The target is a DUF177 domain-containing protein from an Omnitrophica bacterium.

Target sequence: MIKISVRDVTSQGMDIDQTIPKEGIGLSDEEIDLRSPIHVKAHLERVDNCIIADTKIEADFGFACARCLGDVFLGQEFEYHFDFEVAAGVEYIDLGEEIRQEMILANPARILCKEDCKGICPKCGANLNIEQCKCT

Starting nanobody, numbered sequentially along the chain: QVQLVESGGGLVQAGGSLRLSCAASGSTSRIAVMGWYRQAPGKERELVAAITIRGGNTYYADSVKGRFTISRDNAKNTVYLQMNSLKPEDTAVYYCAARLRGESPLYWGQGTQVTVSS

Structure prediction before any mutation:
């Protein structure tokens, strides 16, 4: 949970640099295949009646290869720009919840375990990248 | 060791819909990804759609994006393929496939025929 006090976002802005586990922002294994802690860097500043958070996230993720369905583990970096409208009486904003929602909605582009993935044998299903199929 | 049993195939007119099911049994707690491949006569077997157990990532062949939806019921160890706006070129035997953690080969079902008439 990354909650920011509105008062702490001064005219000079505010910086965040944290490394947290996925449980720290409410992510489950079914929601995301996270293979490292999440590194969050953000710069917050006031613009009119809003707080703008320019946010960068780095973490390692698990995927499946689009051809052979083998495991793929990749470091990914995402950039998000969040707006928080600050009405009278608002004391904090929840950056962690916005990050959680974006990470759950992310769906990777077609990912291969390697650029020249050989896929599976169409007859027996062997992963041709790591073994030779003896099917006739 | 897992067994995969497909159901829901059949004959349907172009523009119609079918829903395929694949029930897994055996060492189901070890399943890392499940999906569907298809093979038309005279063609190679191709991946149609897949879903990971961790993260729920979905993958689709370009030819079916926007028409097919894969989903999974973890409690029932069952994967579904909702096929909408079916075309004659979708005619094929559809095979359920699963990969277990730490293993490379896929486990396969026996396949179910889908025939789309014009």
């Amino acid at each position: 949970m990354i909650k920011i006090s509105v008062r702490d976002v001064t005219s000079q802005g505010m910086d965040i640099d944290q490394t947290i586990p996925k449980e720290g922002i409410g992510l489950s294994d079914e929601e995301i295949d996270l293979r490292s802690p999440i590194h969050v860097k953000a710069h917050l500043e006031r613009v009119d009646n809003c707080i703008i958070a320019d946010t960068k996230i780095e973490a390692d993720f698990g995927f499946a290869c689009a051809r052979c369905l083998g495991d793929v583990f990749l470091g990914q970096e995402f950039e998000y720009h969040f707006d928080f409208e600050v009405a009278a009486g608002v004391e904090y904003i929840d950056l962690g919840e916005e990050i959680r929602q974006e990470m759950i909605l992310a769906n990777p582009a077609r990912i291969l375990c390697k650029e020249d993935c050989k896929g599976i044998c169409p007859k027996c299903g062997a992963n041709l990248n790591i073994e030779q199929c003896k099917c006739t | 060791q897992v067994q995969l049993v497909e159901s829901g195939g059949g004959l349907v007119q172009a523009g119609g819909s079918l829903r395929l099911s694949c029930a897994a049994s055996g060492s189901t707690s070890r399943i890392a990804v499940m999906g569907w491949y298809r093979q038309a006569p005279g063609k190679e077997r191709e991946l149609v759609a897949a879903i990971t157990i961790r993260g729920g990532n979905t993958y689709y062949a370009d030819s079916v994006k926007g028409r097919f939806t894969i989903s999974r019921d973890n409690a029932k160890n069952t994967v579904y393929l909702q096929m909408n706006s079916l075309k004659p070129e979708d005619t094929a035997v559809y095979y359920c496939a699963a990969r277990l953690r730490g293993e490379s080969p896929l486990y396969w079902g026996q396949g179910t025929q889908v025939t789309v008439s014009s």

All structures and binding outcomes here are computer predictions, not measurements.

The first design carries A50G/G55L/P105G. In the binder's CDR2, A50 grazes the target's L69 and G55 makes a backbone hydrogen bond with the target's D29, while P105 in CDR3 brushes the target's G125 and E131. The design comes out far behind the start in the prediction. It has no reliable pose, so any explanation is inference: leucine may crowd the acidic loop around D29, and the new glycines may loosen the binder.

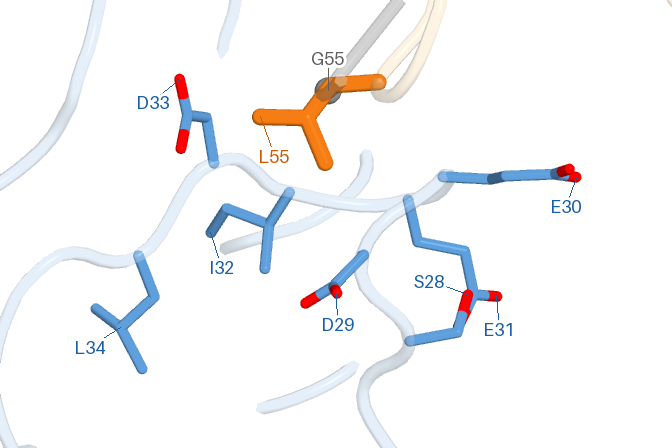
G55L laid onto the starting pose beside target residues S28 to L34, with the old side chain gray, the new one orange and the target blue. Dashes in these pictures mark polar contacts in a single prediction; the text follows the consensus of the predictions, so the two can differ.

The start, still the running best, next receives T58I/L106F. T58 in CDR2 hardly reaches the target's N107, and L106 in CDR3 rests against the target's L69. The pair is predicted to impair binding. The model cannot place this design with confidence; a rigid ring may fit poorly where leucine sat, though T58I could also be responsible.

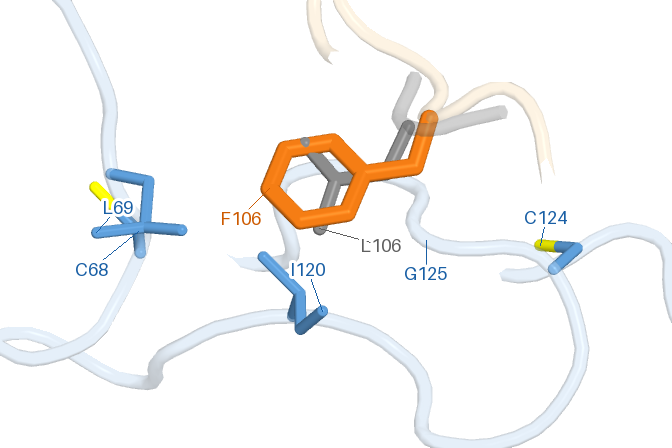
L106F with target residues C68, L69, I120, C124 and G125.

A50S/R99F alters both A50 and the CDR3 arginine. R99 hydrogen-bonds to the backbone of the target's L69, lies against L69 and G70, and forms a salt bridge with D71. This design is much less likely to bind, by the model, and no dependable pose emerges. Phenylalanine can make neither of arginine's polar interactions, and serine puts a hydroxyl near a hydrophobic leucine, so either could be costly.

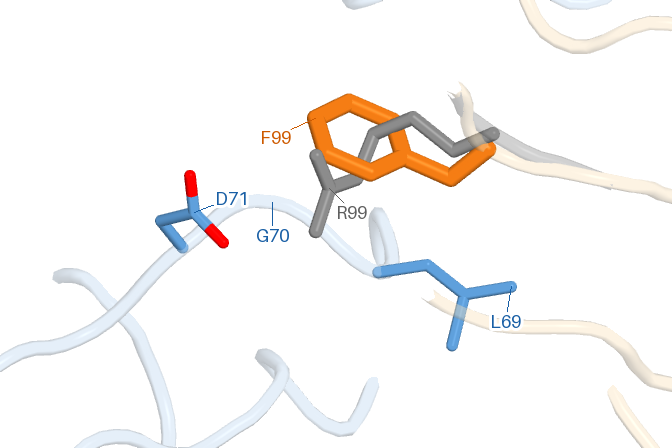
R99F laid onto the starting pose, with target residues L69, G70 and D71.

In N57F/Y59L/R99N, that arginine changes along with two CDR2 residues: N57, which touches the target's P108, and Y59, which sits on the target's A64 and hydrogen-bonds to its backbone. The prediction is about level with the start, which remains the running best. F57 now meets the target's F63 and P108, L59 covers A64 and A66, and N99 keeps only a contact with L69. Added hydrophobic contact may offset the lost polar bonds. R99 is evidently replaceable in this combination.

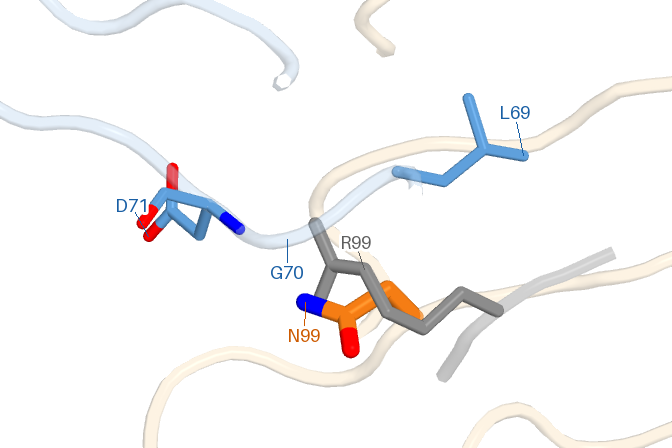
R99N with target residues L69, G70 and D71.

T52I/G55W replaces a CDR2 threonine that only skims the target's A64, and the glycine bonded to D29. It underperforms badly in silico. With no trustworthy pose to inspect, a plausible reading is that tryptophan, like leucine before it, is too bulky and greasy for the target's acidic loop, although neither is tested alone.

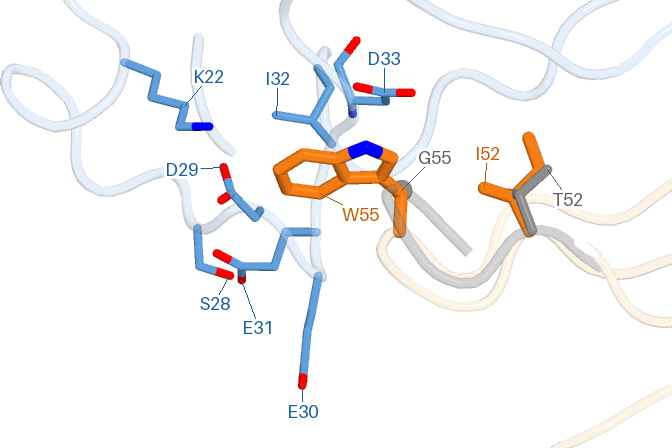
G55W/T52I laid onto the starting pose, with target residues K22 and S28 to D33.

P105N/L106W changes neighbors in CDR3, the proline near the target's G125 and the leucine on its L69. The design comes out behind in the prediction, and its placement is uncertain. Tryptophan may overfill the leucine's space, while removing proline could change the loop's shape.

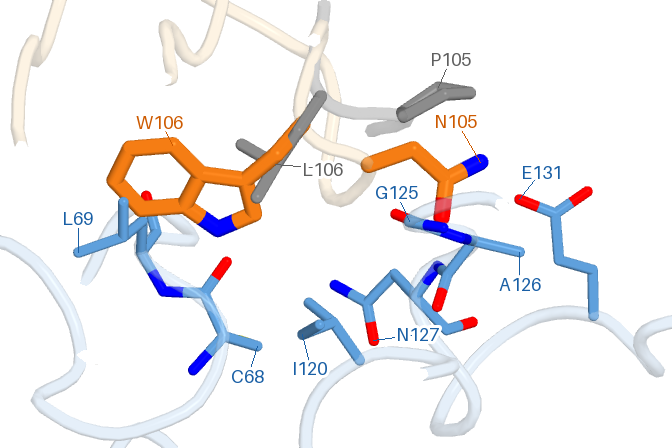
L106W/P105N laid onto the starting pose, with target residues including L69, I120, G125 and E131.

Next is T52S/R54Y/R99H. Besides T52 and R99, it replaces R54 in CDR2, which forms salt bridges with the target's D29 and D33 but also lies near the like charges of its K22 and R35. The substitutions are predicted to impair binding severely, and the model settles on no firm pose. Tyrosine is uncharged and histidine mostly so, which probably sacrifices attraction to two acidic sites at once.

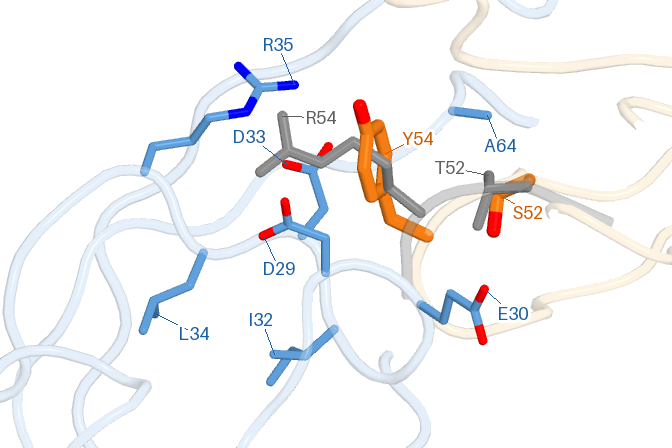
R54Y/T52S with target residues including D29, D33, R35 and A64.

A50L/R99Q returns to the two binder positions that flank the target's L69. The design falls far behind in the prediction, without a credible pose. Leucine may be too large for alanine's place, and glutamine cannot form a salt bridge with D71. Since asparagine was tolerated at 99 in other company, lost charge may not be the whole explanation.

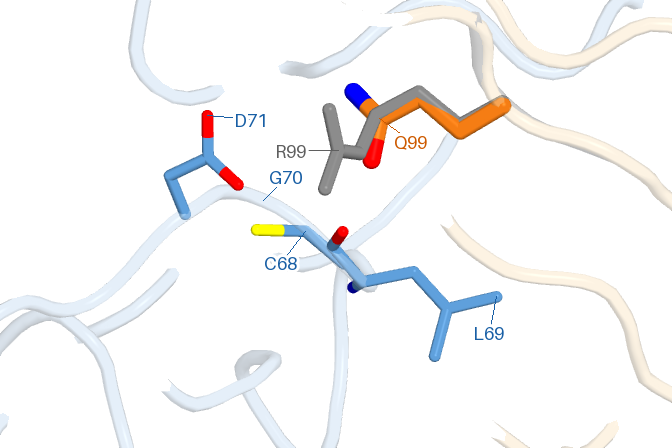
R99Q laid onto the starting pose, with target residues C68 to D71.

S104Q/L106T exchanges a CDR3 serine that lightly touches the target's N127 and I130, together with the leucine on L69. By the model, this design is less likely to bind. No pose is reliable enough to show why, but the shorter, more polar threonine would presumably cover L69 less well.

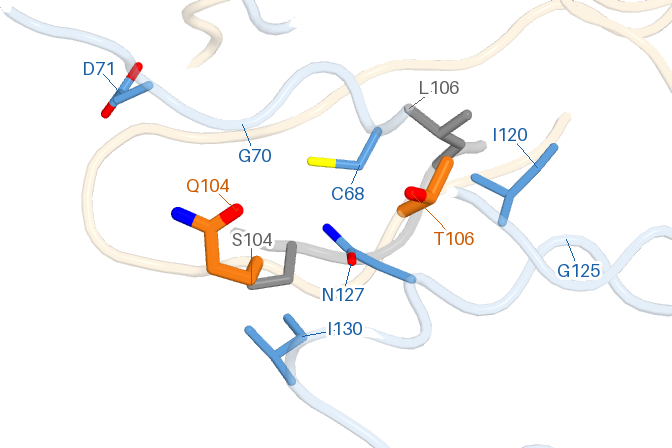
L106T/S104Q with target residues including C68, I120, G125, N127 and I130.

With S104Y/P105R, both substitutions fall on CDR3 residues that make only glancing contact with the target's C-terminal loop. The design outperforms the start in silico and becomes the running best. Y104 lies against the target's N127 and I130, while R105 hydrogen-bonds to the backbone of C124 and touches A126. The binder's framework W108 also gains contact with the target's P122. Longer side chains seem to reach surface that serine and proline left unused, though their contributions cannot be separated.

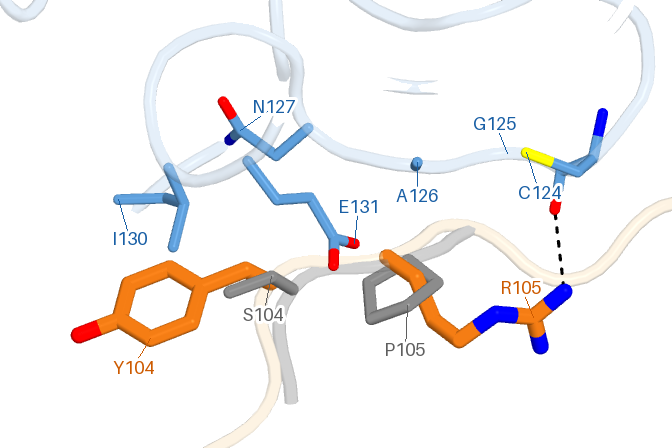
P105R/S104Y with target residues C124 to N127, I130 and E131.

On this background comes T52K/R54K/N57R. T52 is barely in contact with the target's A64, R54 pairs with its D29 and D33, and N57 now only brushes its G62, F63 and P108. The trio is predicted to improve binding and is carried forward. K52 forms a salt bridge with D33 and touches F63. K54 keeps the D33 bridge and loses the one to D29, but no longer sits close to the target's K22 and R35. R57 rests on F63 and P108 and hydrogen-bonds to the backbone of the target's A106. The likely benefit is more positive charge, better placed against an acidic patch.

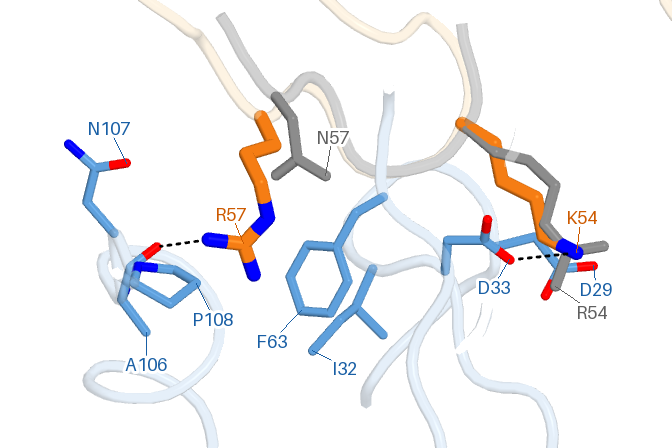
R54K/N57R with target residues including D29, D33, F63, A106 and P108.

V33I/G55N/Y59V is then added to the running best. V33 in CDR1 contacts the target's L69, G55 still bonds to the D29 backbone, and Y59 lies on the target's F63 and A64, with its hydrogen bond to A64. The design comes out ahead in the prediction and becomes the running best. I33 stays on L69, N55 settles against the target's E30 and E31, and V59 touches A66. Their neighbors shift too: K54 trades D33 for D29, and R57 leaves F63 to contact I32 and bond to the E31 backbone. A reseating of CDR2 may explain the gain, and position 55 clearly need not be glycine.

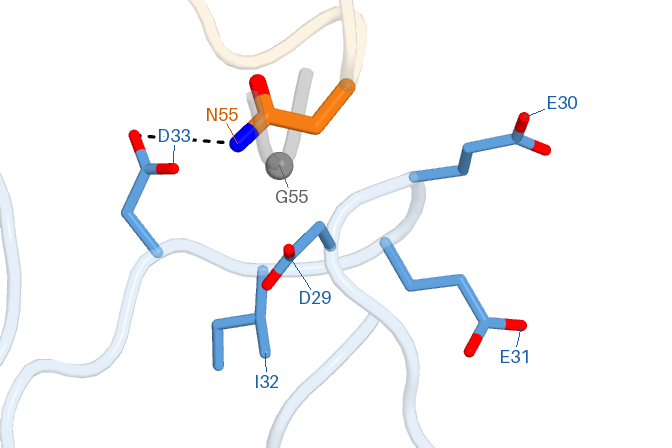
G55N with target residues D29 to D33.

R99G/L106I alters two CDR3 contacts with the target's L69. R99 retains its bonds to L69 and D71, and L106 now also touches the target's I120 and shares a backbone hydrogen bond with G125. Binding is predicted to be much poorer, and the pose is unresolved. Glycine removes the side chain altogether, and isoleucine, branching closer to the backbone, may not fit as leucine does.

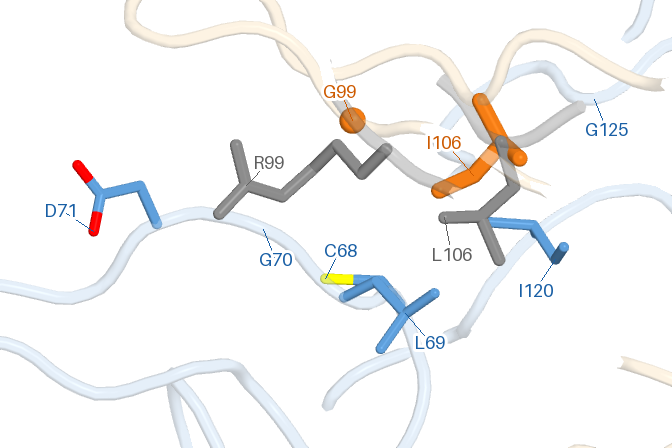
L106I/R99G with target residues C68 to D71, I120 and G125.

N55S/V59Y shortens the asparagine beside the target's E30 and E31 and restores tyrosine in place of the valine on its A66. The design underperforms the running best in silico. S55 touches the target's I32 instead, and Y59 regains its A64 hydrogen bond while contacting F63, A64 and P108. However, the binder's R57 loses its contact with I32 and its bonds to the backbones of the target's E31 and I104. Tyrosine's gains apparently do not make up for disturbing the arginine, though either substitution could cause the shift.

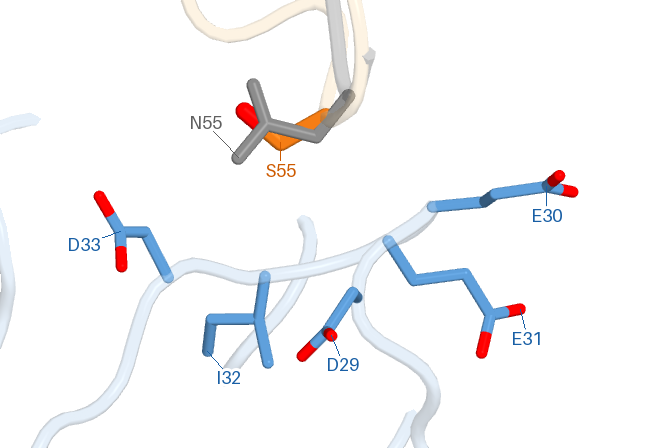
N55S with target residues D29 to D33.

R57Y/Y104D/L106F touches both CDR2 and CDR3. R57 hydrogen-bonds to the backbones of the target's E31, M103, I104 and A106; the binder's Y104 lies on N127 and I130, with a backbone hydrogen bond to N127; and L106 spans L69 and I120. The model finds this design far less likely to bind and offers no convincing pose. Tyrosine cannot reproduce arginine's fan of hydrogen bonds, aspartate lacks a ring to cover I130, and phenylalanine may again be an awkward fit.

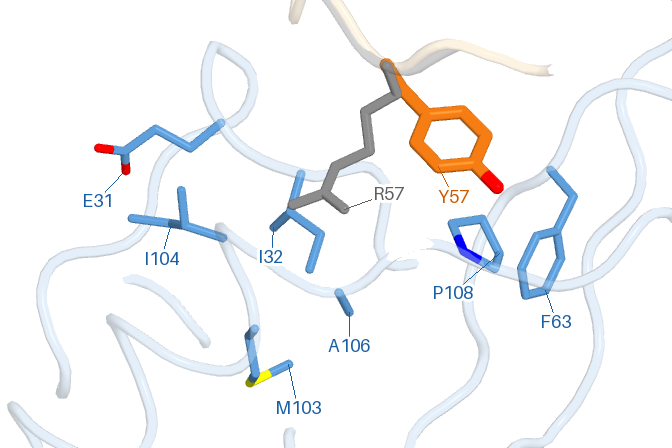
R57Y laid onto the running best's pose, with target residues including E31, M103, I104 and A106.

The best design overall is therefore the one completed by V33I/G55N/Y59V, which also carries S104Y/P105R and T52K/R54K/N57R. It comes out far ahead of the start in the prediction, with a moderately confident modelled interface.

Final sequence: QVQLVESGGGLVQAGGSLRLSCAASGSTSRIAIMGWYRQAPGKERELVAAIKIKNGRTVYADSVKGRFTISRDNAKNTVYLQMNSLKPEDTAVYYCAARLRGEYRLYWGQGTQVTVSS

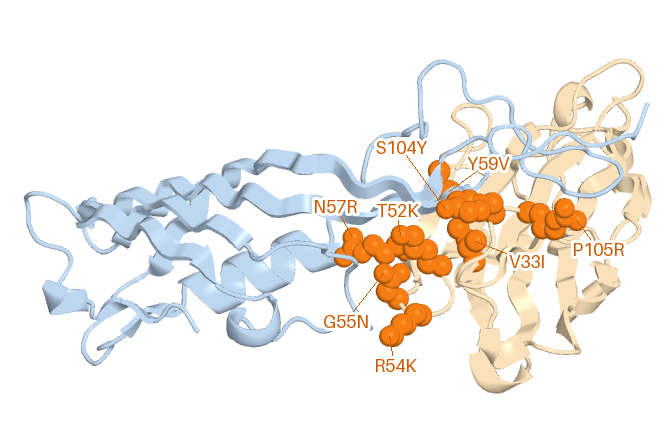
The whole final complex, with the target pale blue, the binder pale orange and side chains that differ from the start as orange spheres.

The predictions favor a binder that engages three parts of this target, though every substitution was judged in combination with others. Around the target's L69, they favor a snug hydrophobic surround from the binder's I33, Y37, L47, A50 and L106, with R99 reaching D71. Every design that changed A50 or L106 fell behind, so both are best kept, and R99 was replaced without predicted loss only alongside N57F/Y59L.

At the target's acidic loop, D29 to D33, they favor lysines at binder positions 52 and 54, asparagine at 55, and an arginine at 57 that bonds to the target's backbone, with a compact valine nearby at 59. At the target's C-terminal loop, they favor tyrosine at 104 against N127 and I130 and arginine at 105, supported by the framework's R45 and W108 around the target's P122. They argue against large hydrophobic residues at 55, removing positive charge from CDR2, and reshaping the close fit around L69.